Designing a nanobody against a bacterial DUF2200 family protein

Target, a DUF2200 family protein: MDNTRVYRMTFASVYPHYMAKAEKKGRTKTEVDEIIFWLTGYDAEALQEHINKKTDFEQFFTQAPQINPNVEDIEDPLMQRVRYLDKLIDELAKGKSTKKILRR

Starting nanobody, numbered sequentially: QVQLVETGGGLVQAGGSLRLSCAASGRTFENYAIAWFRQAPGTEREFVALIIFNIIPEYADSVKGRFVISRDNDKNMAYLQMNSLKSEDTAIYYCGAIRLRNVGDTVTPGQVAYWGQGTQVTVSS

Modelled complex:
Amino acid sequence: MDNTRVYRMTFASVYPHYMAKAEKKGRTKTEVDEIIFWLTGYDAEALQEHINKKTDFEQFFTQAPQINPNVEDIEDPLMQRVRYLDKLIDELAKGKSTKKILRR
Amino acid sequence: QVQLVETGGGLVQAGGSLRLSCAASGRTFENYAIAWFRQAPGTEREFVALIIFNIIPEYADSVKGRFVISRDNDKNMAYLQMNSLKSEDTAIYYCGAIRLRNVGDTVTPGQVAYWGQGTQVTVSS
Repeated sequence: MDNTRVYRMTFASVYPHYMAKAEKKGRTKTEVDEIIFWLTGYDAEALQEHINKKTDFEQFFTQAPQINPNVEDIEDPLMQRVRYLDKLIDELAKGKSTKKILRR
Repeated sequence: QVQLVETGGGLVQAGGSLRLSCAASGRTFENYAIAWFRQAPGTEREFVALIIFNIIPEYADSVKGRFVISRDNDKNMAYLQMNSLKSEDTAIYYCGAIRLRNVGDTVTPGQVAYWGQGTQVTVSS
């Protein structure tokens, strides 16, 4: 995937955009991080380490303690996981409660 | 198969604003990045704006700070808000769907899997 921009994106490059989108709609860093923790099984320390190390999305999801199984795409699992994260943050920005977003 | 239809073009005075819409039909709009291109007579289609997912916009230098791209995957819609319009913005504007795995570092017309038919924007002095 040499030309695939999405595969080369780092979590650190995308995370501030998720923050800005959520903040613009009155949501909080805690809510954004809670979604990421639910999706990946990371805790705050692990998440910050991936931000600091500029981990790309492939490694970010591969190294995750878990991937919440609500979205599977056999053809391209990495692209599906990135899309799902993006969808969850969009739901947050649209005002959906975190209880509903986390599919618990 | 994705079909795209642009709307919202028209005649506007310089300094004015227009909002273009790109309505998609067909399957899985969220599988695509959405780009706007434009073409003036006698030129090639030029990149205007890209949005990857719901959050990662990119703009041609000529429109940065004046144009805003957005999308709503629930409605199968993408938008281009065009502010502070100039005569050189006069063109036919096309939306294009680019498969997410095909988005390159430089956005080109060759990456576009599906095109809309275009909508005319004319900026008068």

All structures and binding outcomes here are computed predictions, not measurements.

1. Q: Binder Phe53 in CDR2 rests against target Val6, Val82, Arg83 and Asp86, while Thr106 in CDR3 grazes Arg5. What follows from Phe53 to Asn with Thr106 to Lys?

A: The variant is predicted to be damaging and cannot be placed reliably. Asn probably fills the ring's partly hydrophobic site poorly. The start remains the working design, which changes only when a variant improves on it.

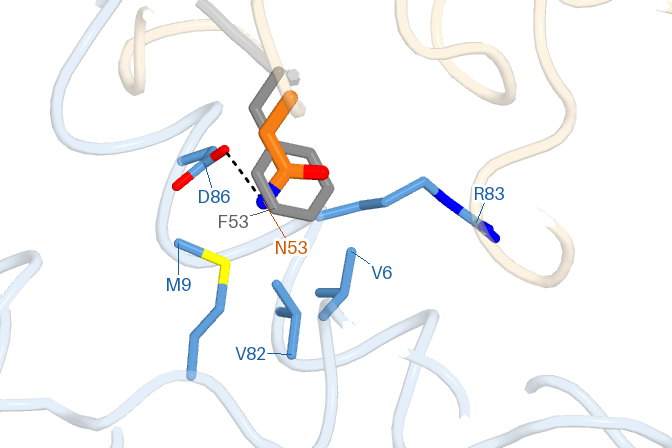
Phe53 to Asn near target Val6 and Val82, with the old side chain gray, the new orange and target residues blue. Only one of the repeated predictions is pictured each time, with dashes for its possible hydrogen bonds; only those that persist from model to model count as bonds in the text.

2. Q: In the binder's CDR1, Glu30 brushes target Arg83 and Asn31 hydrogen-bonds to it. What about Glu30 to Lys with Asn31 to Ser?

A: The pair is predicted to be tolerated. Ser31 preserves the bond. Lys30 approaches the similarly charged target Lys87, perhaps offsetting new backbone bonds to target Thr4.

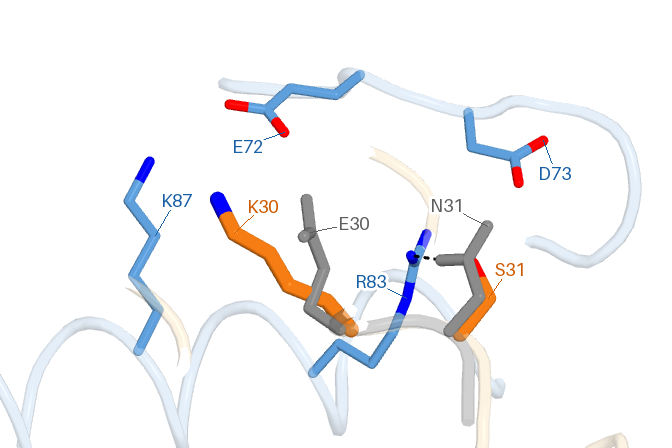
Glu30 to Lys and Asn31 to Ser near target Arg83 and Lys87.

3. Q: Binder Asn54 hydrogen-bonds to target Asp86 and touches Asp90, while Ile55 lies against Tyr18 and Lys21. How does Asn54 to Glu with Ile55 to Thr fare?

A: The prediction is essentially unchanged. Thr55 adds hydrogen bonds to Asp86, but Glu54 brings negative charge near both aspartates, so the effects may cancel.

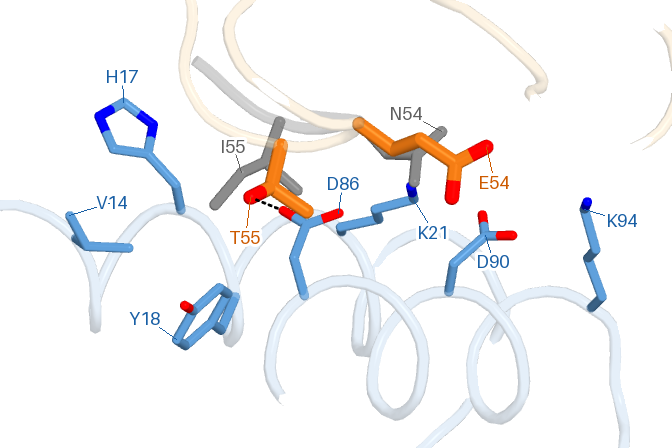
Asn54 to Glu and Ile55 to Thr near target Lys21, Asp86 and Asp90.

4. Q: Binder Glu30 skims target Arg83, and Gly104 in CDR3 has a backbone hydrogen bond with Arg5. Do Glu30 to Asp and Gly104 to Asp matter?

A: The predicted effect is neutral. Each aspartate only grazes its arginine, suggesting that Gly104's bond is dispensable.

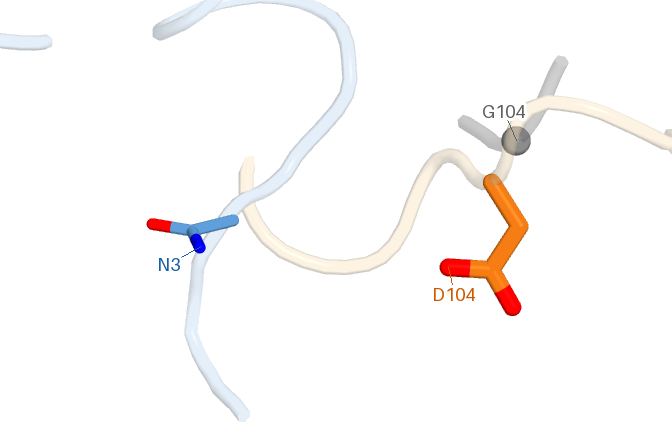
Gly104 to Asp near target Asn3.

5. Q: In CDR2, binder Ile56 contacts target Met9, and Glu58 forms a salt bridge with Arg5. What happens with Ile56 to Leu and Glu58 to Val?

A: The variant comes out about level in the prediction, but its placement is uncertain. Val cannot form a salt bridge, yet no contact can be trusted to explain the result.

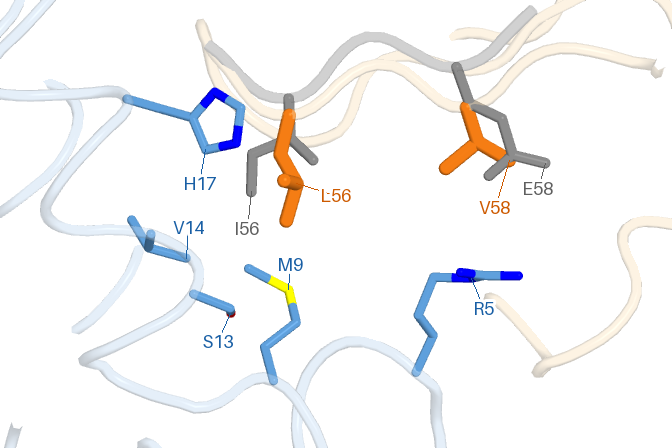
Ile56 to Leu and Glu58 to Val near target Arg5 and Met9.

6. Q: Binder Ile55 meets target Tyr18 and Lys21, and Ile56 meets Met9. What of Ile55 to Lys with Ile56 to Ala?

A: The pair is predicted to destabilize the complex, and no dependable pose emerges. Lys55 might repel Lys21, while Ala56 offers less hydrophobic surface.

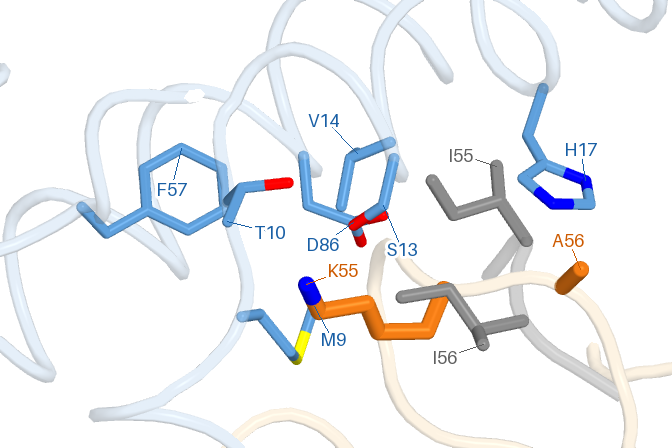
Ile55 to Lys and Ile56 to Ala, overlaid on the earlier pose near target Met9 and His17.

7. Q: Binder Ile56 touches target Met9, and Val103 in CDR3 bonds backbone to backbone with Arg5. How do Ile56 to Leu and Val103 to Tyr compare?

A: They are predicted to be tolerated. Leu56 reaches target Met9, Val14 and His17, while Tyr103 bonds to Arg5 and touches Val6. Binder Gly104 and Asp105 lose their backbone bonds with Arg5, possibly balancing the gains.

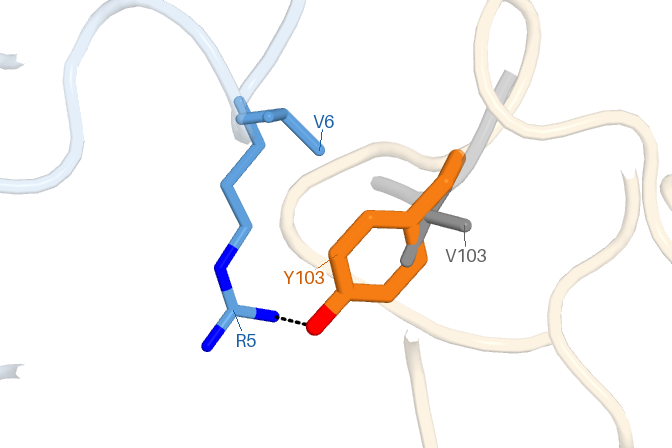
Val103 to Tyr near target Arg5 and Val6.

8. Q: Binder Glu30 lies at the fringe of target Arg83, and Val103 pairs with Arg5's backbone. What comes of Glu30 to Tyr with Val103 to Gly?

A: This variant falls behind in the prediction, without a trustworthy pose. Glycine may loosen CDR3, though Tyr30 could also be responsible.

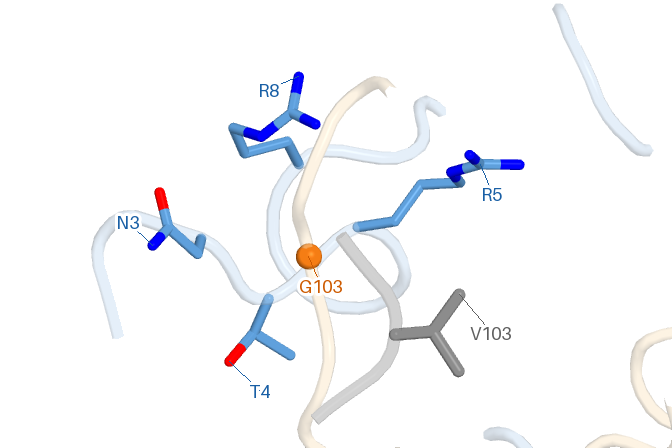
Val103 to Gly, overlaid on the earlier pose near target Thr4 and Arg5.

9. Q: Binder Phe53 covers target Val6 and Val82, while Asp105 in CDR3 has a backbone bond with Arg5 and a salt bridge with Arg8. What about Phe53 to Ala with Asp105 to Pro?

A: The predicted effect is negative, and the placement is unclear. Ala probably leaves a cavity, and proline removes the charge and restricts the backbone.

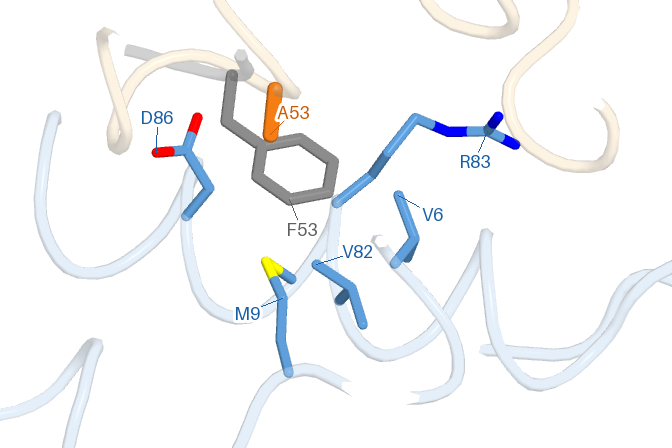
Phe53 to Ala near target Val6, Val82 and Arg83.

10. Q: Binder Asn54 bonds to target Asp86, and Leu100 in CDR3 leans on Met79 and Arg83. What do Asn54 to Val and Leu100 to Phe do?

A: The variant is predicted to bind more tightly and becomes the working design. Val54 keeps the backbone bond to Asp86, Phe100 retains leucine's partners, binder Ile55 gains a backbone bond to Asp86, and Phe53 reaches Met79. A snugger fit is plausible, though neither mutation can be credited alone.

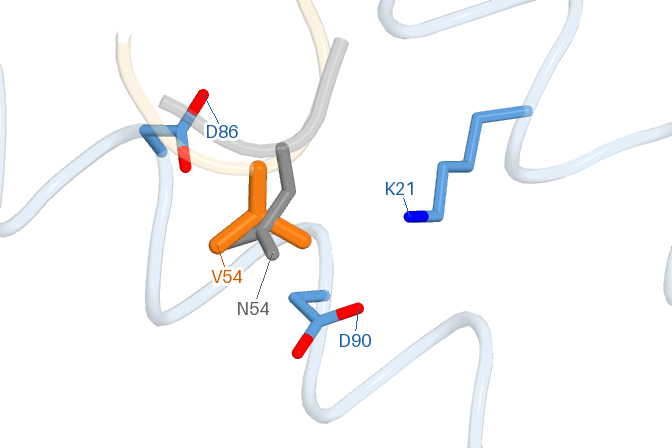
Asn54 to Val near target Lys21, Asp86 and Asp90.

11. Q: Binder Phe53 now touches target Met79 too, and Arg101 in CDR3 has a backbone bond with Thr4 and salt bridges with Glu75 and Asp76. What follows from Phe53 to Met with Arg101 to Ile?

A: The pair is predicted to be severely damaging, with no reliable pose. Ile cannot form those salt bridges, and flexible Met may replace a flat ring poorly.

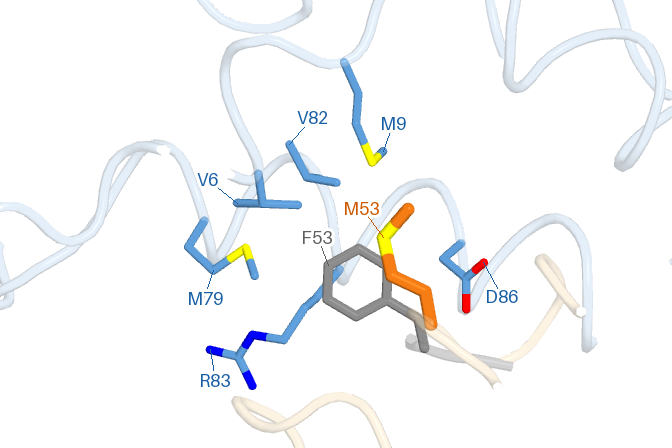
Phe53 to Met near target Val6, Met79 and Val82.

12. Q: Binder Val54 contacts target Asp86 and Asp90, while Ile56 nestles among Met9, Val14 and Tyr18. How does Val54 to Gly with Ile56 to Tyr fare?

A: It comes out far behind in the prediction, its position unresolved. Glycine may slacken CDR2, and tyrosine may crowd a site suited to Ile or Leu.

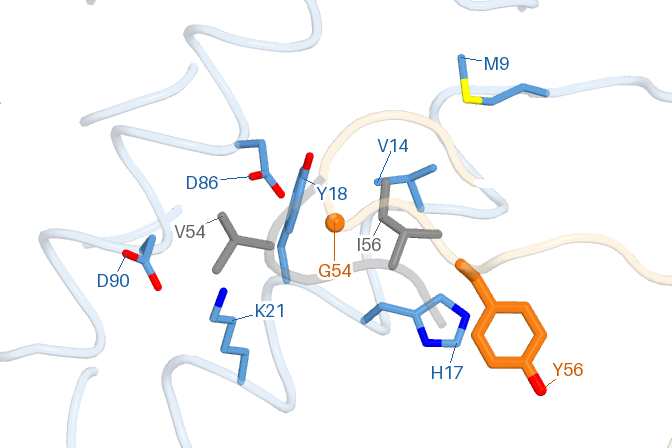
Val54 to Gly and Ile56 to Tyr near target Met9, Tyr18 and Asp86.

13. Q: Binder Gly104 has its backbone bond with target Arg5, and Asp105 now only brushes Asn3 and Arg5. What about Gly104 to Leu with Asp105 to Tyr?

A: The pair is predicted to stabilize the complex greatly, and both mutations join the working design. Leu104 rests against Asn3, while Tyr105 makes backbone bonds with Asn3 and Arg5. The larger residues probably seat CDR3 better along the target's N-terminus.

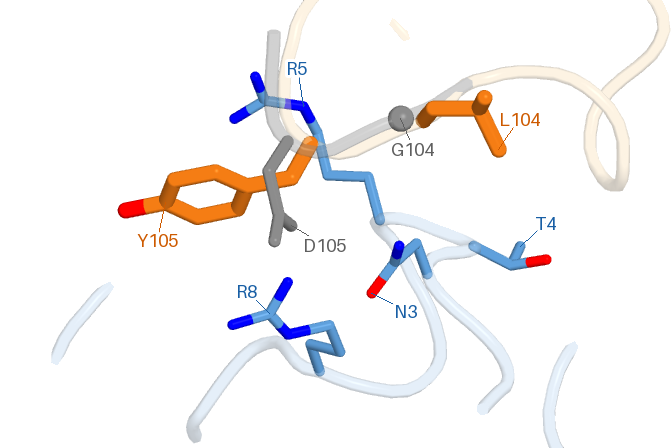
Gly104 to Leu and Asp105 to Tyr near target Asn3 and Arg5.

14. Q: Binder Val54 meets target Asp86 and Asp90, while Arg101 has a backbone bond with Thr4 and touches Met79. What happens with Val54 to Asn and Arg101 to Asn?

A: Predicted binding is much weaker. Asn54 regains its side-chain bond to Asp86, but binder Ile55 loses its backbone bond there. Asn101 keeps only the Thr4 bond, and both it and Phe53 miss Met79. The mutations may undo the closer fit from variant 10.

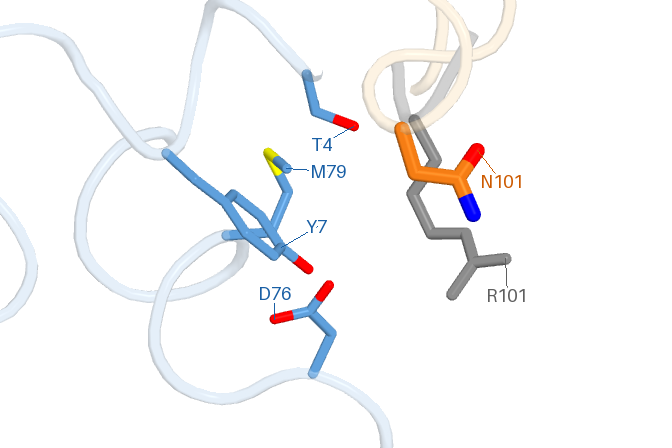
Arg101 to Asn near target Thr4, Asp76 and Met79.

15. Q: Binder Ile55 contacts target His17, Tyr18, Lys21, Asp86 and Ile89, and Glu58 pairs with Arg5. What do Ile55 to Thr and Glu58 to Asp bring?

A: The variant is predicted to be advantageous and becomes the working design. Thr55 keeps most contacts and adds a side-chain hydrogen bond to Asp86, while Asp58 preserves the salt bridge. The hydroxyl may help here because, unlike in variant 3, no Glu54 sits beside it.

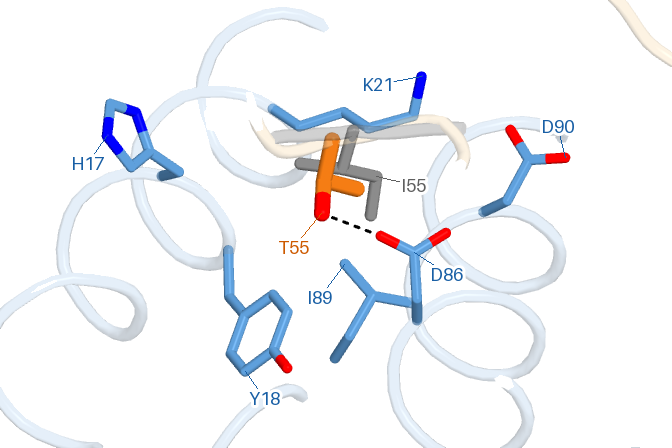
Ile55 to Thr near target Tyr18, Lys21 and Asp86.

16. Q: Binder Pro57 in CDR2 lies against target His17, while Arg101 now forms a salt bridge with Asp2 and bonds to Thr4 and Tyr7. What of Pro57 to Ser with Arg101 to Gln?

A: The predicted effect is negative, so neither is kept. Ser57 scarcely reaches His17, and Gln101 retains only the Thr4 backbone bond. Losing arginine's charge and reach may contribute, as in variants 11 and 14.

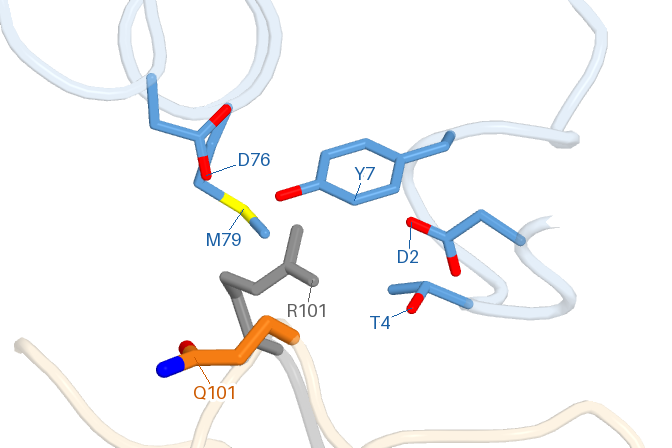
Arg101 to Gln near target Asp2, Thr4 and Tyr7.

The best design is variant 15, which has a confidently modelled interface and is predicted to bind far more tightly than the start: QVQLVETGGGLVQAGGSLRLSCAASGRTFENYAIAWFRQAPGTEREFVALIIFVTIPDYADSVKGRFVISRDNDKNMAYLQMNSLKSEDTAIYYCGAIRFRNVLYTVTPGQVAYWGQGTQVTVSS

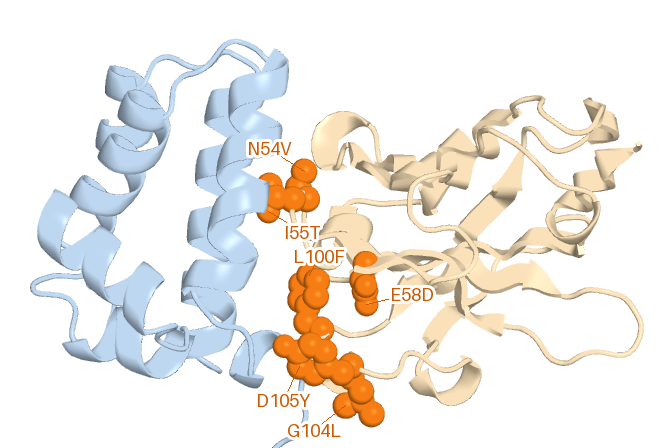
The final complex, with the target pale blue, the binder pale orange and side chains that differ from the start as orange spheres.

For this target, the predictions favor aromatic rings at binder positions 53 and 100, against target Met79 and Arg83. They favor Val54 and Thr55 bonding to target Asp86, a medium aliphatic residue at 56 against Met9 and Val14, and perhaps an acid at 58 facing Arg5. In CDR3, they favor long, positive Arg101 near the target's acidic residues, and bulky Leu104 and Tyr105 along Asn3 and Arg5.

They disfavor replacing binder Phe53 or Arg101, and placing glycine at 54 or 103, lysine at 55, alanine or tyrosine at 56, or proline at 105. Because the mutations came in pairs, each single-position preference remains an inference.